# Designing an antibody Fv against cytochrome c556

Target, cytochrome c556 from Betaproteobacteria: MKLKHLILAAIAPTLVAGTGLAYAQFKKPEDAIKYRQSAFTVMANSFGKIAAVVKGEAPFNKDEVAKNAAVVAMISTLPWQAFGPGTEGGNALPGVWSDNAKFKAAGEKMQLAVASLNTAAQSGDQEAIKKAFGAAGATCKGCHDDFKKK

Starting Fv, numbered sequentially along each chain: VH: QVQLQQSGPRLVRPSQTLSLTCAISGDSVDSFFSDWSWIRQSPSRGLEWLGRTMPYRPGGDDYAVSVKSRITVNPDTSRNQFTLQLNSVTPEDTALYYCARVEFGFLEDEKEKYYWGQGTLVTVSS VL: QSALTQPASVSGSPGQSITISCTGTSSDVGRYYSFSWYQQHPDKAPKVLLYEVSKRPSGVSSRFSGSKSGNTASLTISGLQAEDQADYHCSSFAGSGGYVFGGGTKLTVL

Modelled complex:
């Protein structure tokens, strides 16, 4: 009786299998880089249209400013998923991964600032929009100074 | 504090290309917040805005009508500078050339919004 | 040719207020809120005094103020001082041709 269920010798899955799920969003690192660069390009385009209004180079149009501010706010939530492990490259400095807590804090600060810009844009108050635009711009510069290649 | 340092030739022959460089310290040429411009000054025409590059706004570069067919303003992120290239110069392009930065402000640190280089006198003659 | 018209010269005595006008000759100039004013002393680069019509960079005296009505921007210098003697230039965005400068105004302090 009972010699063995040793034949059910469990083949322990290797720990390597668990890491495969971390890459599921993007097939290759190049796809992640393209994704985040494209998101920043769309955001920069809409931000630049608001810049023209703030600079006095375009007339104030509440609906157009609100539309562009909404695009910036929405797109601002997207790039961070494309900075996972193994996605080093593009214009990103190594500090994005080696000092990731600081990078995430800079990204969150930027997201809050562009959300405030979106709120100001919905109000139609031009001075509030200019102030919130300057605050958002400062967070963009702060992140780029620390984490973007020159 | 932002500093702009100009370099380039003082004498250019007619029909050649005038190339000037503006080196930037204290800011990045690809900053979201800065326009990088060239302006010139002559006794006969006073101050003339020539053009700008706006790296934060893709496709947003613009140029004065009077020079649009001959001018390019280019950022160079690797050297942190921007350049003026003005083709097919004539003696009427003789002027004092300035580079300039225009920046829209920040809440945390209000900096000078307008900064001009030292000027480069360029003479166009044979 | 300049699309902005300034008086060629103005004068005032110390302590007075003076105003320099800058008028666009194209209706497009009046649509924008991008007037800037520059002070230029002899043999020096222009220095910005005002941007976006009335905003003053740090380090510029509150004696300099600006306003706009339609196509016309105004620079007002109150409490005139000898060091205010200089050339004054206005500029504005003018649409598809980018920025334009006025012809400049020579201020003499008597």
């Amino acid at each position: 009786m009972k010699l063995k269920h040793l034949i059910l010798a469990a083949i322990a899955p290797t720990l390597v299998a668990g890491t495969g799920l971390a890459y599921a969003q993007f097939k290759k690192p190049e796809d992640a880089i393209k994704y985040r660069q494209s998101a920043f390009t769309v955001m920069a385009n809409s931000f630049g249209k608001i810049a023209a209004v703030v600079k006095g180079e375009a007339p104030f149009n509440k609906d157009e400013v609100a539309k562009n501010a909404a695009v910036v706010a929405m797109i601002s939530t997207l790039p961070w998923q494309a900075f996972g492990p193994g996605t080093e490259g593009g214009n990103a400095l190594p500090g994005v991964w080696s000092d990731n807590a600081k990078f995430k804090a800079a990204g969150e600060k930027m997201q809050l600032a562009v959300a405030s810009l979106n709120t100001a844009a919905q109000s139609g108050d031009q001075e509030a929009i200019k102030k919130a635009f300057g605050a958002a711009g400062a967070t963009c510069k702060g992140c780029h100074d620390d984490f973007k290649k020159k | 504090q932002v500093q702009l340092q100009q370099s380039g030739p003082r004498l250019v022959r007619p029909s050649q290309t005038l190339s000037l460089t503006c080196a930037i310290s204290g800011d990045s040429v690809d900053s979201f917040f800065s326009d990088w411009s060239w302006i010139r000054q002559s006794p006969s025409r006073g101050l003339e805005w020539l053009g700008r590059t706006m790296p934060y706004r893709p496709g947003g570069d613009d140029y004065a009508v009077s020079v649009k067919s001959r001018i390019t303003v280019n950022p160079d992120t690797s050297r942190n500078q921007f350049t003026l290239q003005l083709n097919s110069v004539t003696p009427e392009d003789t002027a004092l050339y300035y580079c300039a930065r225009v920046e829209f402000g920040f809440l945390e640190d209000e900096k000078e919004k307008y900064y001009w280089g030292q000027g480069t006198l360029v003479t166009v003659s044979s | 040719q300049s699309a902005l018209t300034q008086p060629a010269s103005v004068s005032g005595s110390p302590g007075q207020s003076i105003t320099i006008s800058c008028t666009g000759t194209s209706s497009d100039v009046g649509r924008y809120y991008s007037f800037s004013w520059y002070q230029q002393h002899p043999d020096k680069a222009p220095k910005v005094l005002l941007y976006e019509v009335s905003k003053r960079p740090s380090g510029v005296s509150s004696r300099f103020s600006g306003s706009k009505s339609g196509n016309t921007a105004s620079l007002t210098i109150s409490g005139l001082q000898a060091e205010d003697q200089a050339d004054y230039h206005c500029s504005s965005f003018a649409g598809s041709g980018g920025y334009v400068f006025g012809g400049g105004t020579k201020l003499t302090v008597l």

Nothing here is measured: all structures and effects on binding are computed predictions.

## Step 1: heavy F33L/F106I

Heavy F33, in CDR-H1, rests on the target's helical residues G137, C140 and K141, and heavy F106, in CDR-H3, on target A138. With F33L/F106I, the binder likely ranks above the starting design, and it becomes the current lead.

The leucine meets target F47 and F133, while the isoleucine keeps A138 and adds K141. Smaller aliphatic side chains may fit this helical face better, though neither mutation is tested alone.

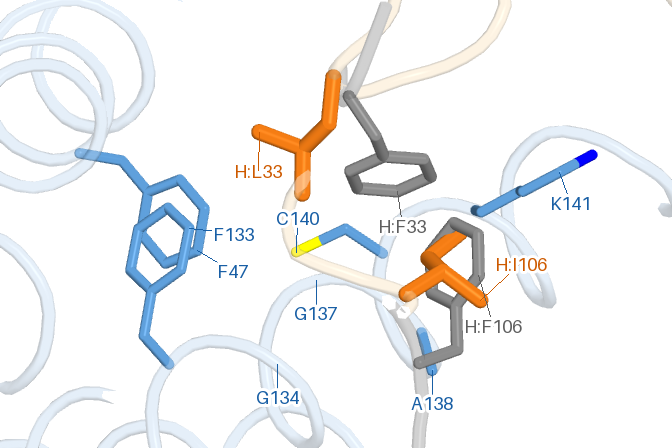
Heavy F33L/F106I near target F47, F133, A138 and K141, with old side chains gray, new ones orange and target residues blue. Throughout, dashed lines are the polar contacts of just the one model drawn; a bond that most other predictions lack is treated as absent in the text.

## Step 2: light Y33R/S34Y

Both CDR-L1 residues meet the target's loop residue G56, light Y33 by a backbone hydrogen bond and light S34 by packing. Against the current lead, the predicted advantage goes to the variant, and both mutations are kept.

Both new residues touch G56 and bond to it backbone to backbone, and the arginine also bonds to the backbone of target V54. Glycine leaves its main chain accessible, so the added hydrogen bonds plausibly secure this loop.

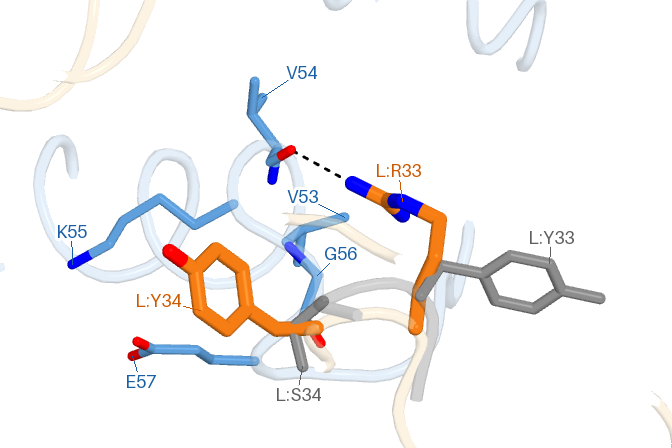
Light Y33R/S34Y beside target V54, K55 and G56.

## Step 3: heavy F104Q/E108Y

In CDR-H3, heavy F104 lies against target V54, K55 and F133, while heavy E108 grazes K131. The pair is predicted to weaken binding greatly and is dropped.

The glutamine retains only K55, the tyrosine reaches target G134, and heavy I106 loses its helix contacts. A polar amide probably cannot replace a ring bridging two helices.

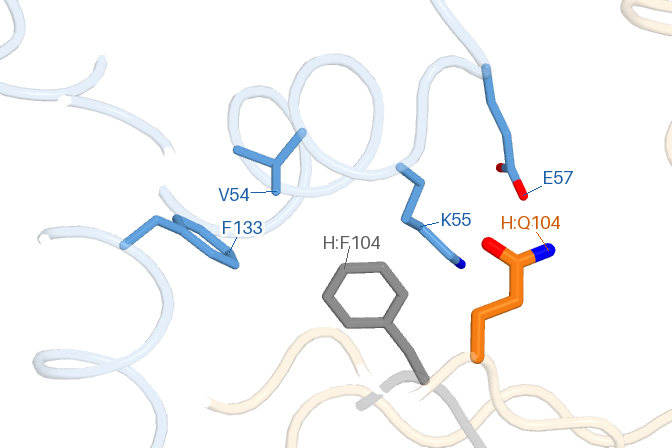
Heavy F104Q with target V54, K55 and F133.

## Step 4: heavy L33K and light F93L

Heavy L33 touches target F133, and light F93, in CDR-L3, leans on target E57. With both mutations, the binder likely ranks far below the current lead, which stands.

The variant cannot be placed reliably on the target, so contacts offer no explanation. Burying lysine's charge at a nonpolar site is one possible cost.

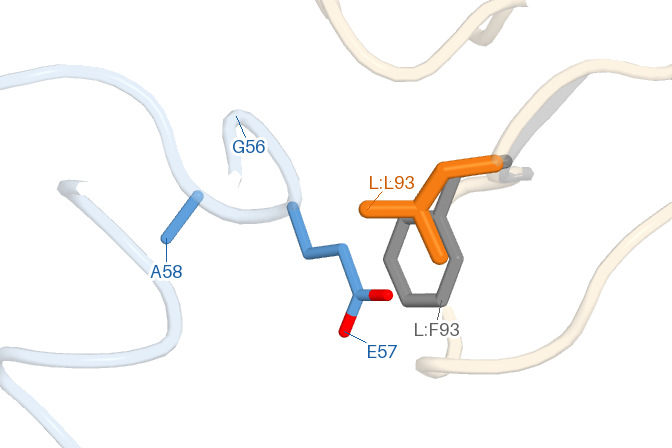
Light F93L near target E57, with the variant laid onto the earlier design's pose.

## Step 5: heavy E108D and light R33Q

Heavy E108 only brushes target K131, whereas light R33 bonds to the backbone of target V54 and G56. The modelled comparison strongly favors the current lead.

The aspartate has no stable contact, and the glutamine keeps only the G56 backbone bond. Heavy F104 also leaves target F133. Arginine's reach may matter for holding the end of the target helix.

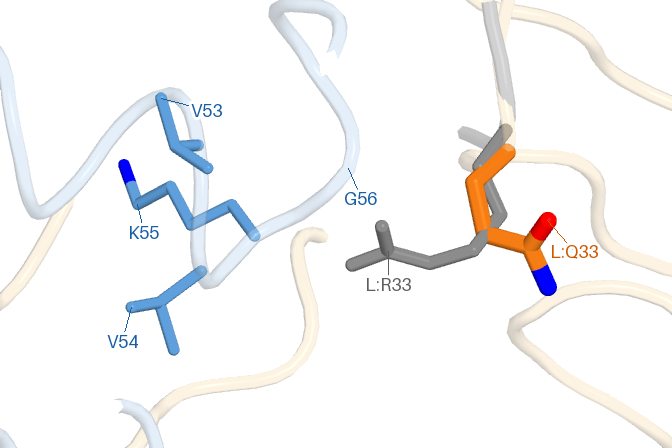
Light R33Q beside target V54 and G56.

## Step 6: heavy L33G/R57Y

Heavy L33 sits against target F133, and heavy R57, in CDR-H2, lies over target G48 and K49. These mutations are predicted to weaken binding and are set aside.

The tyrosine keeps both contacts and adds target N45, but the glycine holds nothing, and heavy I106 replaces heavy F104 on F133. Losing leucine's nonpolar bulk is a plausible cause.

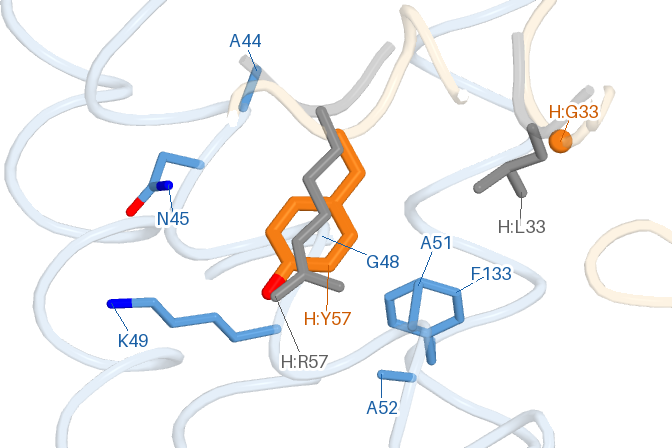
Heavy L33G/R57Y with target N45, G48, K49 and F133.

## Step 7: heavy D30I/I106N and light Y32Q/F93Y

Heavy D30 forms a salt bridge with target K148, heavy I106 covers target G137, A138 and K141, and both light rings touch target E57. With all four mutations, the binder likely falls far below the current lead, so none is kept.

The pose shifts. Light Y93 still meets E57, but the other three new residues only skim the target, and heavy F104 loses F133. Several simultaneous losses probably add up.

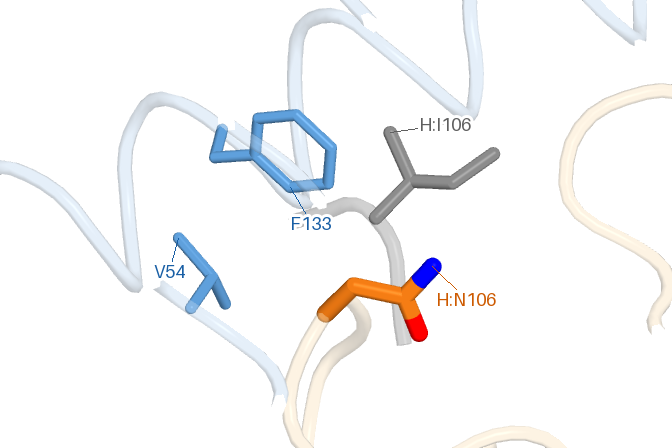
Heavy I106N near target V54 and F133, with the old binder laid onto the new pose.

## Step 8: heavy P58F/F104Y

Heavy P58 nestles against target T41 and A44 and makes a backbone hydrogen bond to N45. Heavy F104 spans target V54, K55 and F133. In predicted binding, the advantage stays with the current lead.

The new phenylalanine merely grazes N45, and the tyrosine keeps only K55. Proline may shape CDR-H2 to the helix, and a hydroxyl may be unwelcome near F133.

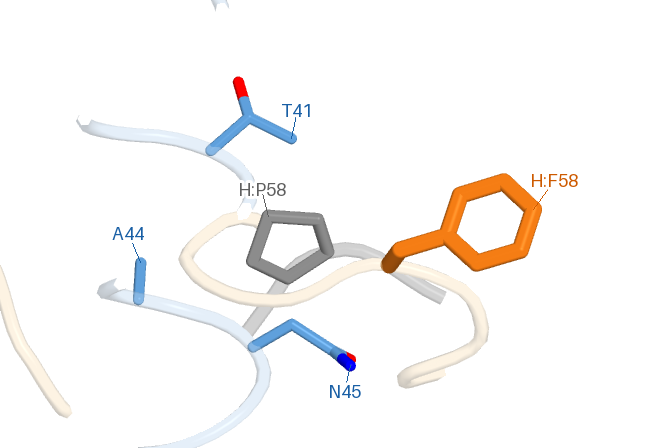
Heavy P58F with target T41, A44 and N45.

## Step 9: heavy R57K/E108D and light R33Q/Y34R

Heavy R57 covers target G48 and K49, and heavy E108 brushes K131. Light R33 and Y34 hold target G56, with R33 also bonding to V54. The set is computed to weaken binding and is discarded.

Light R34 adds contacts with target K55 and E57, and heavy D108 settles on K131, but heavy K57 and light Q33 nearly disengage. Losing the two existing arginines seems to outweigh the gains.

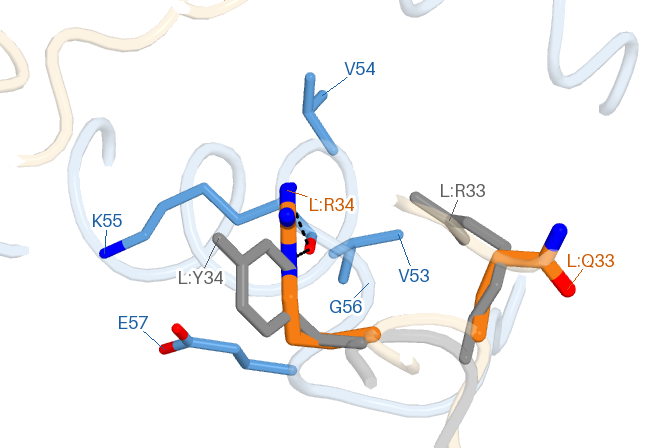
Light R33Q/Y34R along target V53 to E57.

## Step 10: heavy R52H and light Y34Q

Heavy R52, in CDR-H2, pairs with target E57 while lying near the like charge of K55. Light Y34 holds target G56. With these mutations, the binder likely ranks below the current lead, which is retained.

The glutamine adds a bond to the K55 backbone and touches E57, but the histidine makes no lasting contact, and heavy D30 loses target K148. The missing salt bridges may explain the decline.

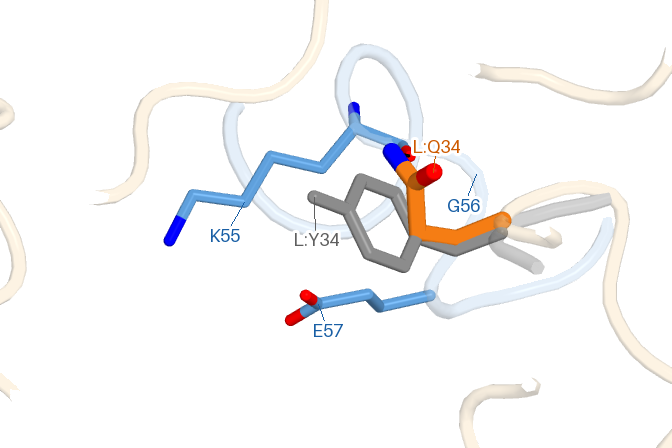
Light Y34Q beside target K55, G56 and E57.

## Step 11: heavy R57Q and light R33Y

Heavy R57 rests on target G48 and K49, and light R33, here returned to tyrosine, bonds to target V54 and G56. The computed comparison favors the current lead.

The glutamine scarcely reaches G48, and the tyrosine touches G56 without either hydrogen bond. Arginine's length and hydrogen-bond donors appear useful, though the two effects cannot be separated.

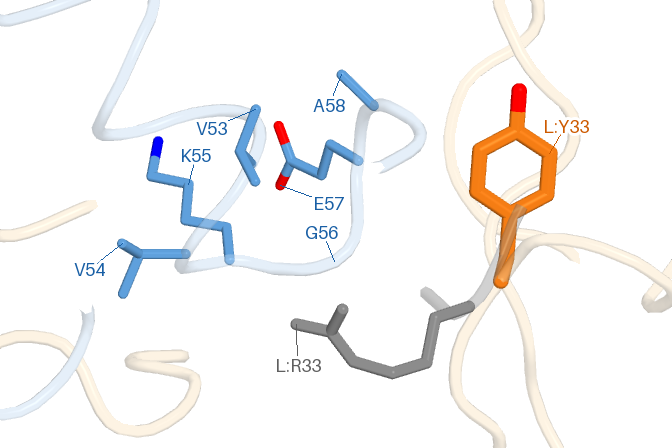
Light R33Y with target V54, G56 and E57.

## Step 12: heavy V102R/I106T and light F93Y/G97S

Heavy V102, in CDR-H3, and light G97, in CDR-L3, have no stable target contact. Heavy I106 lies on target G137, A138 and K141, and light F93 on target E57. The set is predicted to strengthen binding, and all four mutations carry forward.

Heavy R102 rests against target K55, bonds to its backbone and forms a salt bridge with E57. Light Y93 stays on E57, while heavy T106 and light S97 hold nothing. The arginine is the likeliest contributor, apparently offsetting the lost helix packing and heavy D30's lost salt bridge, but no variant isolates it.

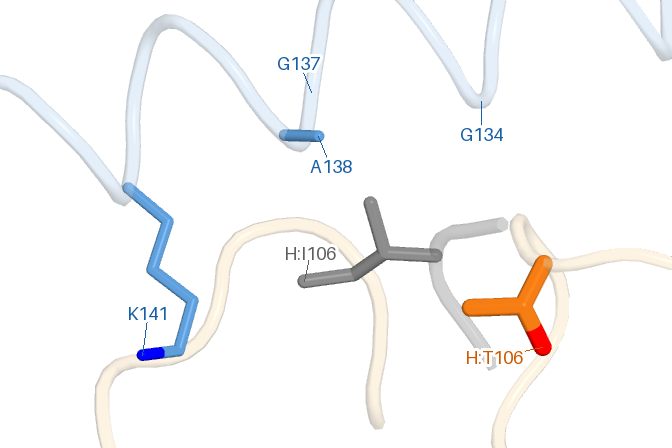
Heavy I106T with target G137, A138 and K141.

## Step 13: heavy K113E/Y114F

Neither of these CDR-H3 residues has a steady partner on the target. With K113E/Y114F, the binder likely ranks below the current lead, and the pair is dropped.

The replacements also stay off the target, so direct contacts do not explain the result. Heavy D109 now approaches target E127, suggesting an indirect cost through charge repulsion.

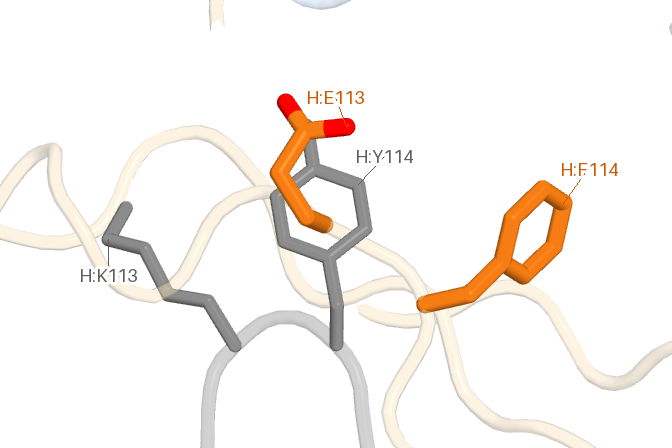
Heavy K113E/Y114F, with the old binder laid onto the new pose and no target residue near enough to draw.

## Step 14: heavy L33Y/R52N

Heavy L33 now fits against target F133, G134 and G137, and heavy R52 pairs with target E57. The predicted advantage remains with the current lead, by a wide margin.

The tyrosine meets target K141 instead, and the asparagine loses contact. The ring may be too bulky for leucine's site, compounding the loss of the salt bridge.

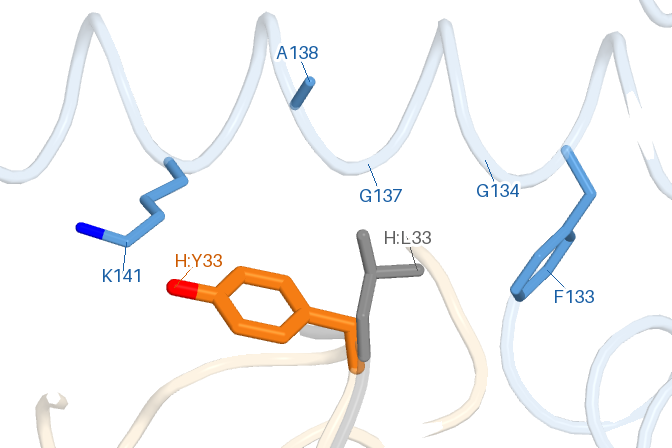
Heavy L33Y with target F133, G134, G137 and K141.

## Step 15: heavy F104L and light Y34E

Heavy F104 contacts target A51, K55 and F133, and light Y34 shares a backbone bond with target G56. The pair is predicted to weaken binding sharply and is not kept.

The leucine reaches only K55. The glutamate preserves the G56 bond, but light K55 loses its salt bridge with target E127. Hydrophobicity without the ring's span may be insufficient at heavy 104, although the added charge could also contribute.

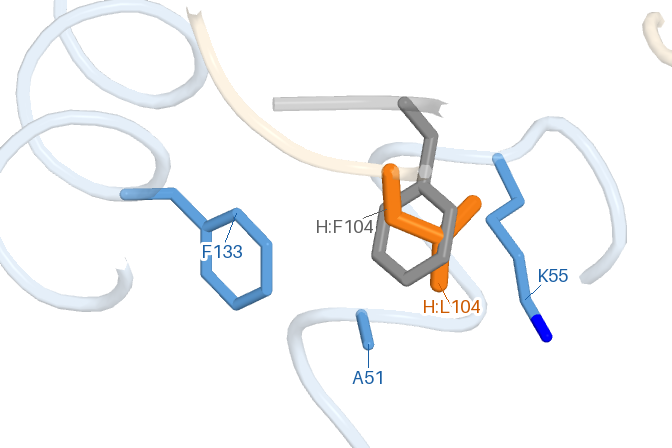
Heavy F104L with target A51, K55 and F133.

## The resulting design

The best design comes from step 12 and is predicted to bind far better than the start. It carries heavy F33L/V102R/F106T and light Y33R/S34Y/F93Y/G97S.

Final sequence: VH: QVQLQQSGPRLVRPSQTLSLTCAISGDSVDSFLSDWSWIRQSPSRGLEWLGRTMPYRPGGDDYAVSVKSRITVNPDTSRNQFTLQLNSVTPEDTALYYCARREFGTLEDEKEKYYWGQGTLVTVSS VL: QSALTQPASVSGSPGQSITISCTGTSSDVGRYRYFSWYQQHPDKAPKVLLYEVSKRPSGVSSRFSGSKSGNTASLTISGLQAEDQADYHCSSYAGSSGYVFGGGTKLTVL

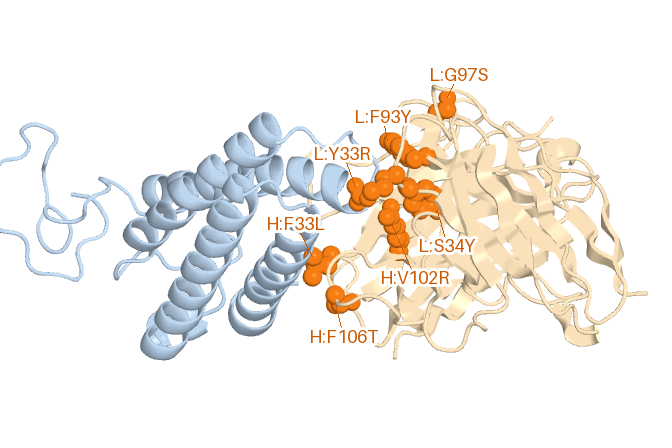
The final complex, with the target pale blue, the binder pale orange and side chains that differ from the start as orange spheres.

## What this target wants

The predictions favor a polar grip on target K55, G56 and E57. Arginines at heavy 52 and 102 pair with E57, and heavy D35 with K55. Arginine at light 33 and tyrosine at light 34 hold the backbone of G56.

On the helices, they favor closely fitted packing: leucine at heavy 33 and phenylalanine at heavy 104 against target F133, a long arginine at heavy 57 over G48 and K49, and proline at heavy 58 against T41 and A44.

They disfavor designs that shorten the arginines at heavy 52, heavy 57 or light 33, replace heavy F104 even with tyrosine or leucine, or put glycine, lysine or a ring at heavy 33. Because every step combines mutations, each preference for a single position remains an inference.